# Changes to a nanobody directed at a DUF982 domain-containing protein

The target is a DUF982 domain-containing protein: MEYGDWNNPVIVDLDGIGHFAIITNALDAANCMSEDWPVNGGPAMDEAVLVCLDAVLGKVSAERSRKAFLEAAREAGLSVRPDSGSLH

The starting binder is a 119-residue nanobody: EVQLVESGGGLVQPGGSLTLSCAASGFTLRSYSLAWYRQAPGKKRELVAGISDEGNTEYMDSVKGRFTISRDNAKNSVYLQMNSLRAEDTAVYYCAAWTSEDDYPSRYWGQGTLVTVSS

Predicted starting complex, target first:
Amino acid sequence: MEYGDWNNPVIVDLDGIGHFAIITNALDAANCMSEDWPVNGGPAMDEAVLVCLDAVLGKVSAERSRKAFLEAAREAGLSVRPDSGSLH
Amino acid sequence: EVQLVESGGGLVQPGGSLTLSCAASGFTLRSYSLAWYRQAPGKKRELVAGISDEGNTEYMDSVKGRFTISRDNAKNSVYLQMNSLRAEDTAVYYCAAWTSEDDYPSRYWGQGTLVTVSS
Repeated sequence: MEYGDWNNPVIVDLDGIGHFAIITNALDAANCMSEDWPVNGGPAMDEAVLVCLDAVLGKVSAERSRKAFLEAAREAGLSVRPDSGSLH
Repeated sequence: EVQLVESGGGLVQPGGSLTLSCAASGFTLRSYSLAWYRQAPGKKRELVAGISDEGNTEYMDSVKGRFTISRDNAKNSVYLQMNSLRAEDTAVYYCAAWTSEDDYPSRYWGQGTLVTVSS
């Protein structure tokens, strides 16, 4: 298992008009926040980038990087869909 | 004053080798994670290699087996040994140091050193 792989991928709407990215790991999350974020970052995004890089290196859990990414997305006002289509 | 300073870039032929160095001043690298990034003209900056404070390493797939990241805490430095260089390795290479500890997360970047792989 590669460091930083998420068991539960996240779908994010980066531009609000249906250009979705599927983020499956901490490295893709860090790249997304660094290169494709639609707004200037805030404190949650700044922290999430660092947490994601540490997850790539095995220093923190992949789940922690996923949670940090979700918080950064909430800060940015992005529509995010965790790997849950279930309404059971 | 906190600085990261890269050196060792230059012009090299395909198949050649270079060693990049990055020295920190104003802080101690021992407890930091370290990485090399690169940015080719017109492309996004990408992670090339990383090494944790505990010595765990990761490499992008295209450089595995050709590049080696290492750290020398006594010299307060991080290195990138690049072998079997290819034209697509041409880029400005940056070192980075970071910690995500709760109390004071921080990240530092170097200024970059240019590597050109050309006949």

The site is largely helical. Target L50, L53, V56 and L57 form a hydrophobic patch, accompanied by acidic E47 and D54 and basic K59 and R64. Target L27, E35, D36 and the N-terminal loop extend this surface.

All structures and binding effects described here come from computation rather than measurement. Numbering is sequential along each chain and follows no antibody scheme. Each mutant is compared with the baseline, the best design up to that point.

## G50Y and S106A

Binder G50 in CDR2 grazes target L57, and binder S106 in CDR3 grazes target L50. Computationally, the mutant binds less favorably than the baseline. No reliable pose emerges; tyrosine may be too large for glycine's place, though either change could be responsible.

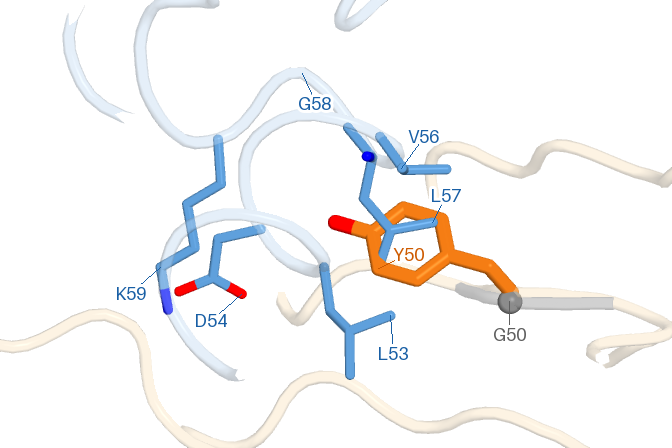
G50Y overlaid on the earlier pose near target L57, with the old side chain gray, the new orange and target residues blue. Each close-up shows one of several predicted models, with close polar atoms joined by dashes; the text counts only contacts that most of the models share.

## R107T

Binder R107 in CDR3 rests against target L50. Of the two designs, the better predicted binder is the baseline. The mutant cannot be placed confidently, perhaps because threonine is too short to cover the leucine.

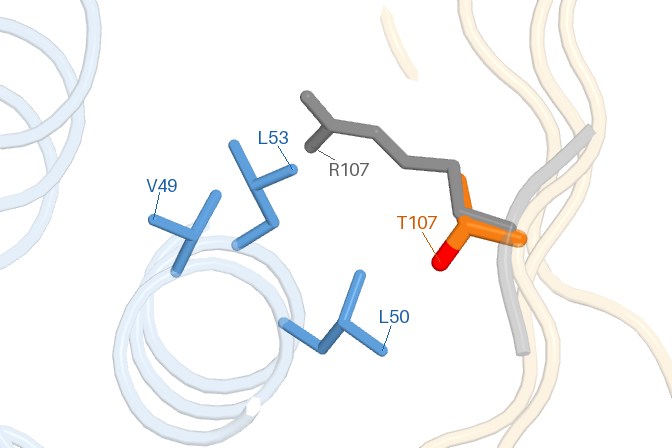
R107T on the earlier pose, beside target L50 and L53.

## I51E and N56D

In CDR2, binder I51 brushes target L57, while binder N56 hydrogen-bonds to that leucine's backbone. With these changes made, the baseline is expected to remain the better binder. The pose is uncertain, but carboxylates may be costly beside a hydrophobic residue.

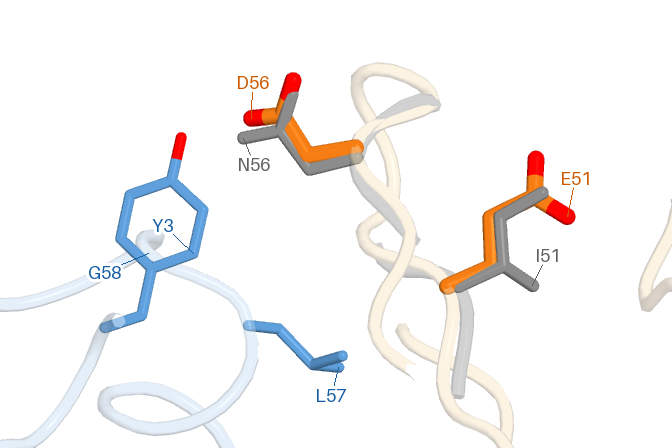
I51E and N56D on the earlier pose, near target Y3 and L57.

## E58Q and S100N

Binder E58 in CDR2 lies against target V56 and L57, and binder S100 in CDR3 hydrogen-bonds to target D54. The changes leave predicted stability about the same, so the baseline stays.

Both new residues keep those contacts, and N100 adds a backbone hydrogen bond with target R64. The pose shifts, trading the salt bridge from binder K44 to target D36 for one from binder R107 to target E47. Gains and losses may cancel.

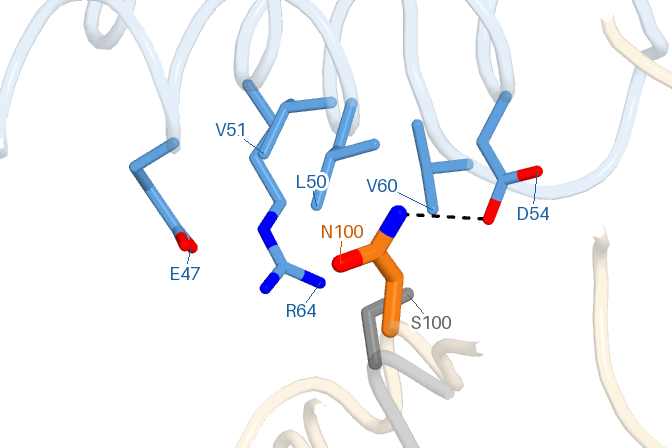
S100N in the new pose, near target D54 and R64.

## S52W

Binder S52 in CDR2 sits against target L57. Modelled binding is less favorable with tryptophan than in the baseline. No dependable pose is found, and the indole may simply lack room.

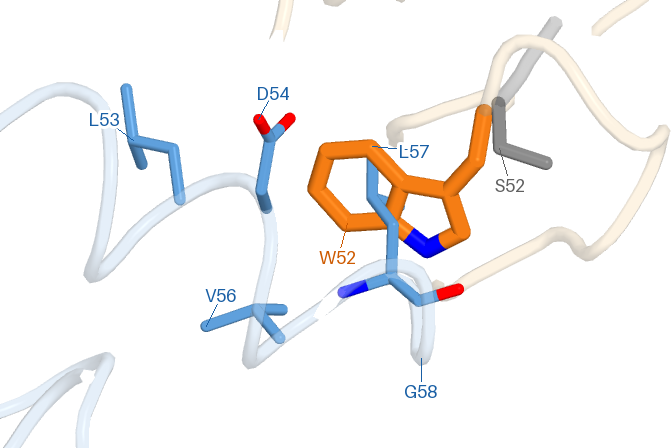
S52W on the earlier pose, beside target V56 and L57.

## D53W

Binder D53 in CDR2 forms a salt bridge with target K59. Between mutant and baseline, the prediction favors the baseline. The new contacts are uncertain, but tryptophan cannot supply the charge pairing, which probably matters.

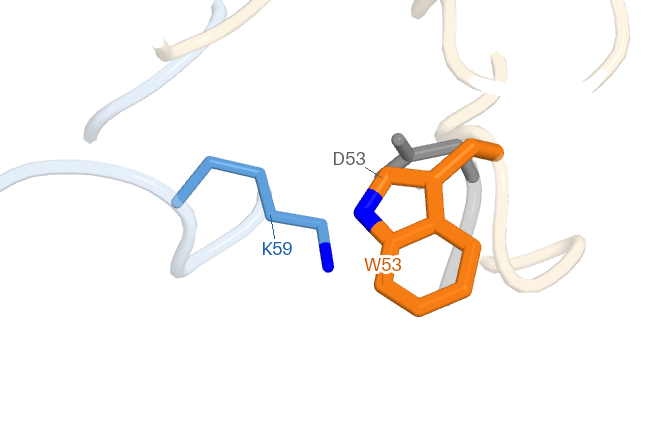
D53W beside target K59.

## E58Q

Binder E58, lying against target V56 and L57, now changes alone. With glutamine here, the baseline is predicted to be outperformed, and E58Q is carried forward.

Q58 retains the packing and hydrogen-bonds to the backbone of target V56. The likely advantage is a neutral amide that can donate a hydrogen bond. By inference, S100N offset this benefit earlier.

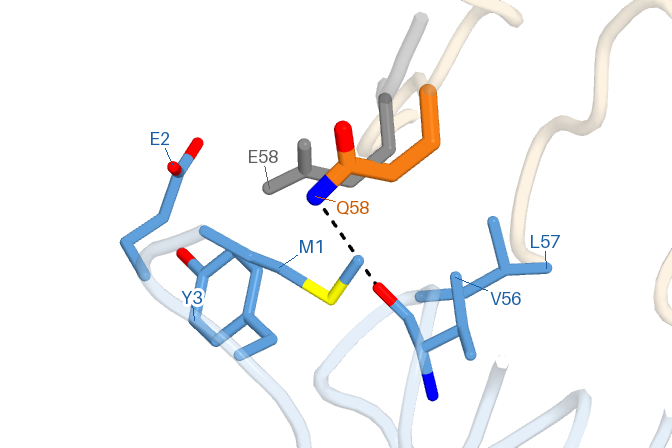
E58Q near target Y3, V56 and L57.

## W98R and P105I

In CDR3, binder W98 covers target L50, L53 and L57 and hydrogen-bonds to target D54, while binder P105 skims target L50. The pair greatly destabilizes the modelled complex, leaving no trustworthy pose. Losing an aromatic cover for the leucines is the likeliest cause, although P105I may contribute.

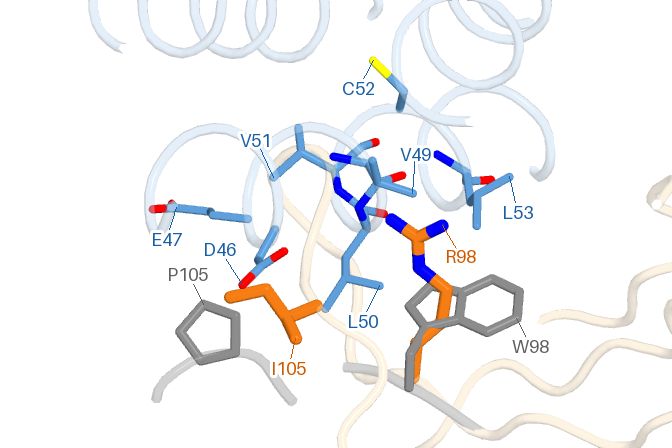
W98R and P105I on the earlier pose, near target L50 and L53.

## S100Y

Binder S100 now contacts target L50 and V51 while hydrogen-bonding to target D54. Computationally, the tyrosine mutant binds far less favorably than the baseline. Its placement is unresolved; a rigid ring may not fit against this helix.

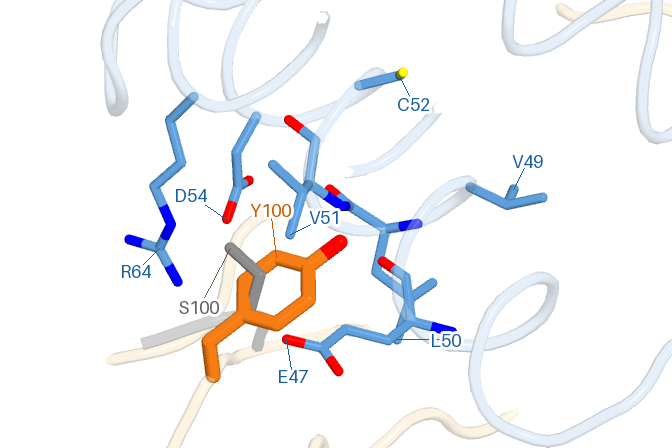
S100Y on the earlier pose, near target L50, V51 and D54.

## N56V and S100R

Binder N56 hydrogen-bonds to the backbone of target L57, and binder S100 to target D54. The better predicted binder is the mutant, which becomes the baseline.

R100 forms salt bridges with target E47 and D54 and lies along target L50 and V51, despite the nearby positive charge of target R64. Binder V56 only grazes target L57. Elsewhere, binder D61 gains a backbone hydrogen bond with target Y3. Arginine's flexible reach to the acids plausibly helps, but the changes are not separated.

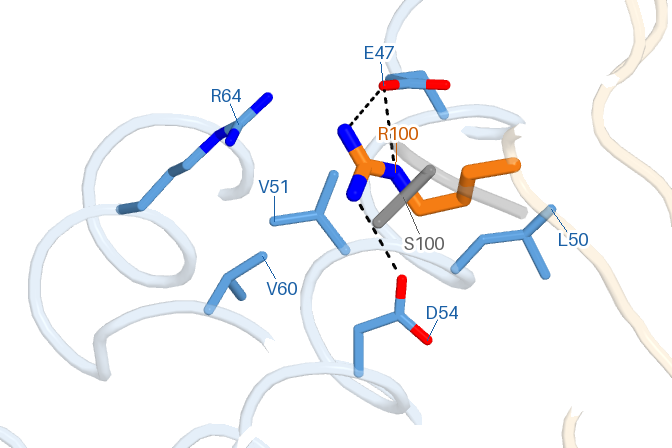
S100R among target E47, D54 and R64.

## R100Q

Binder R100 pairs with target E47 and D54. If glutamine replaces it, the baseline is expected to bind better. Q100 touches target V51 and hydrogen-bonds to target D54 but loses the salt bridges, suggesting that charge pairing contributes.

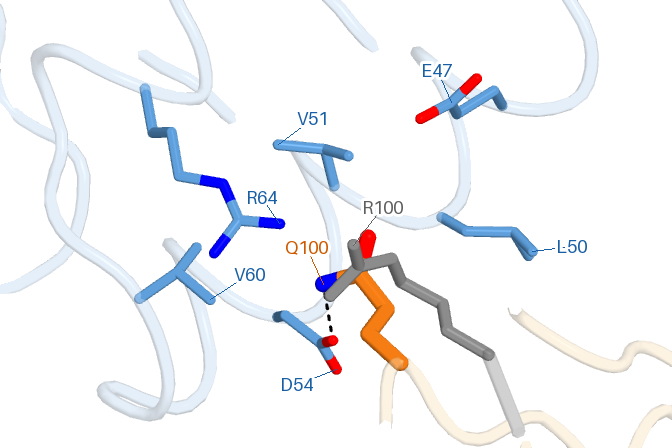
R100Q near target E47, V51 and D54.

## R100K and S106Q

Binder R100 bridges the same acids, and binder S106 lightly touches target L50. These changes sharply destabilize the predicted complex, and no clear pose results. Lysine keeps the charge but may miss arginine's hydrogen-bonding geometry; alternatively, Q106 may disturb the loop.

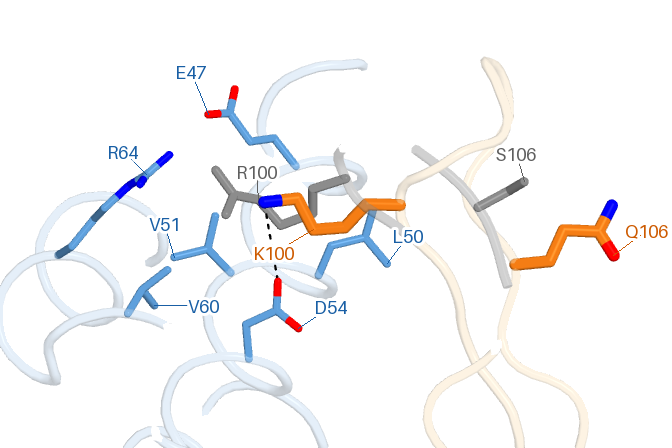
R100K and S106Q with target E47, L50 and D54.

## Y59L and R107L

Binder Y59 in CDR2 brushes target Y3, while binder R107 hydrogen-bonds to target S34 and rests on target L50 and L53. Computed binding compares favorably with the baseline, and both changes are kept.

L107 preserves the packing without a charge, which may suit the leucine patch. Binder L59 only skims target M1 and Y3, but its neighbors M60 and D61 gain contacts with target Y3.

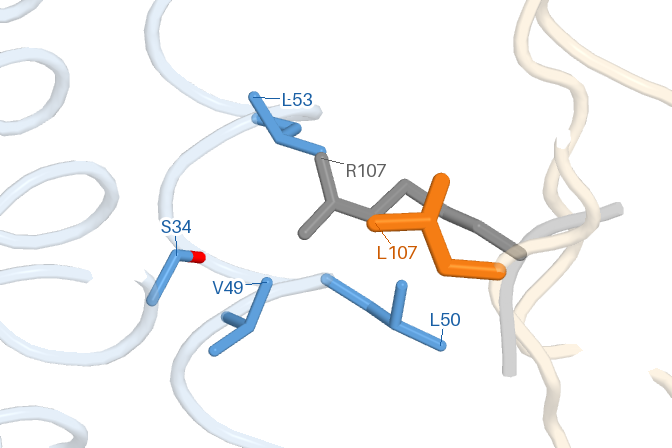
R107L near target S34, L50 and L53.

## V56T

Binder V56 makes marginal contact with target L57. Neither design is the better predicted binder, so valine stays. The similarly shaped threonine touches just as lightly, which may explain why its hydroxyl matters little.

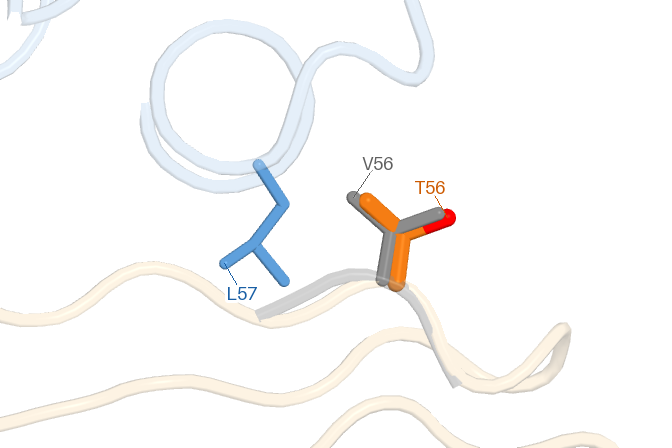
V56T beside target L57.

## S31T and S106A

Binder S31 in CDR1 has no persistent target contact, and binder S106 grazes target L50. With both replaced, the baseline is predicted to stay ahead.

Neither new residue holds a contact. The pose shifts: binder Y37 meets target V49, but binder K44 loses its salt bridge to target D36 and binder L47 leaves target L27. These framework losses may be the cost, though local contacts do not explain the shift.

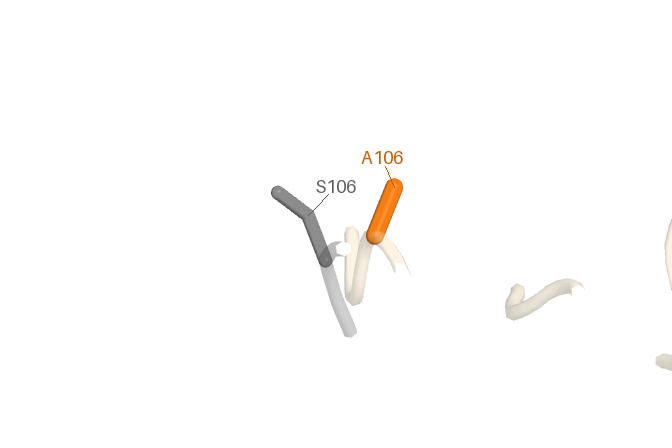
S106A in the new pose, with no target residue close enough to draw.

## Q58H and P105L

Binder Q58 now touches target M1 and hydrogen-bonds to the backbones of target E2 and V56; binder P105 skims target E47 and L50. The modelled complex is greatly destabilized.

H58 lies against target L27 and V56 without those hydrogen bonds, and binder L105 remains peripheral. The pose moves, breaking the bridge from binder K44 to target D36. Losing either the amide or proline's rigidity could be responsible.

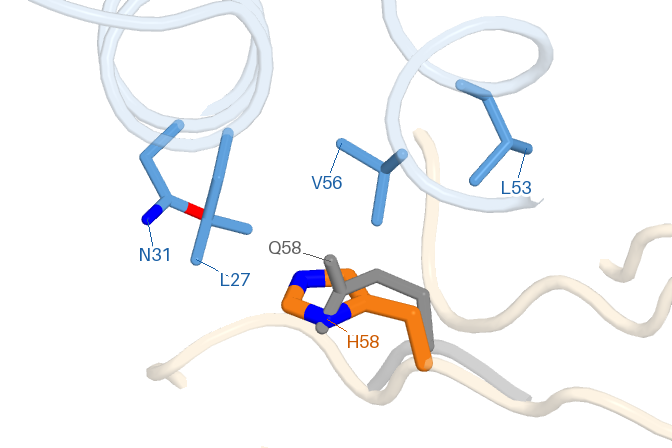
Q58H in the new pose, near target L27 and V56.

## T99G

Binder T99 in CDR3 only brushes target L50. Computationally, the glycine mutant binds more favorably than the baseline and replaces it.

G99 touches just as lightly, but binder Q58 gains packing with target L57 and binder P105 with target D46, while binder M60 and D61 release target Y3. Glycine may let CDR3 settle more comfortably, an indirect effect the contacts cannot establish.

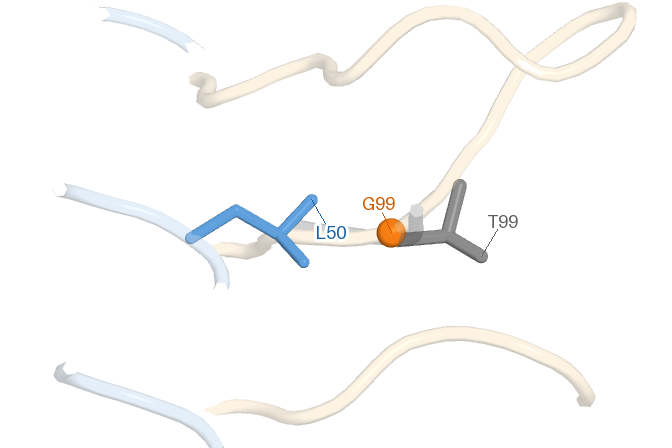
T99G beside target L50.

## L59Y

Binder L59, now without a lasting target contact, reverts to tyrosine. Of the two, the baseline is the better predicted binder. Y59 merely grazes target M1, so contacts do not explain the loss, but the reversal suggests that Y59L contributed earlier.

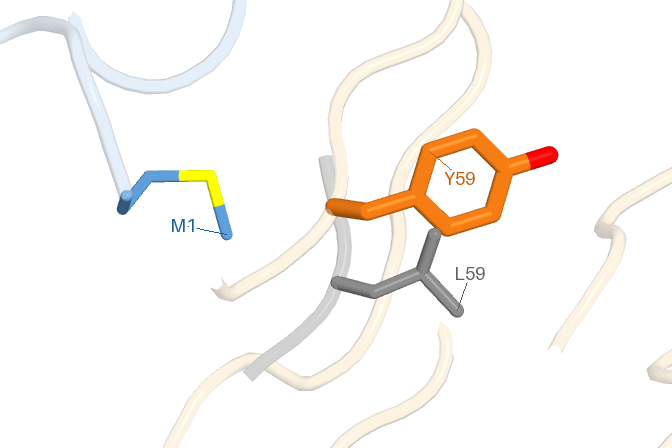
L59Y beside target M1.

## S52T

Binder S52 sits against target L57 and K59. If threonine takes its place, the baseline is expected to remain better. T52 keeps the same partners, leaving the cause unclear; together with S52W, the result suggests little room for added bulk.

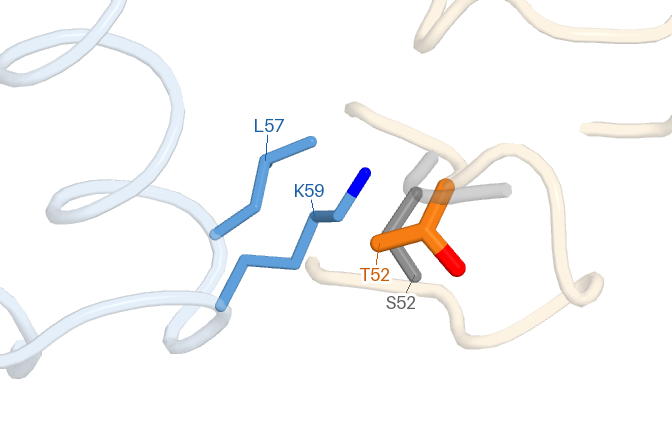
S52T beside target L57 and K59.

## What the target asks of a binder

The best design carries N56V, E58Q, Y59L, T99G, S100R and R107L: EVQLVESGGGLVQPGGSLTLSCAASGFTLRSYSLAWYRQAPGKKRELVAGISDEGVTQLMDSVKGRFTISRDNAKNSVYLQMNSLRAEDTAVYYCAAWGREDDYPSLYWGQGTLVTVSS

It has a confidently modelled interface and is predicted to bind far better than the starting nanobody.

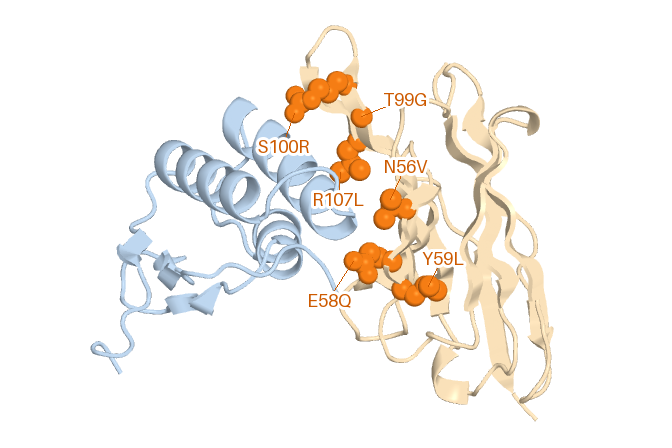
The final complex, with the target pale blue, the binder pale orange and changed side chains as orange spheres.

The predictions favor a covered leucine patch with paired charges around it. Binder W98 lies across target L50, L53 and L57 and hydrogen-bonds to target D54, with binder P105 packing nearby. Binder R100, D53 and K44 pair with target E47, K59 and D36, respectively, and binder L47 covers target L27.

Elsewhere on the binder, they favor a neutral amide at 58, a small serine at 52, leucine at 59 and glycine at 99, the last two apparently acting indirectly. Position 56 accepts valine or threonine, and 107 accommodates leucine, although its separate benefit is untested.

They disfavor added bulk at 52, tryptophan at 53, tyrosine or glutamine at 100, and threonine at 107. Enlarging G50, adding acids at 51 and 56, and replacing W98, P105 or S106 also appear unfavorable, but that evidence comes only from paired changes.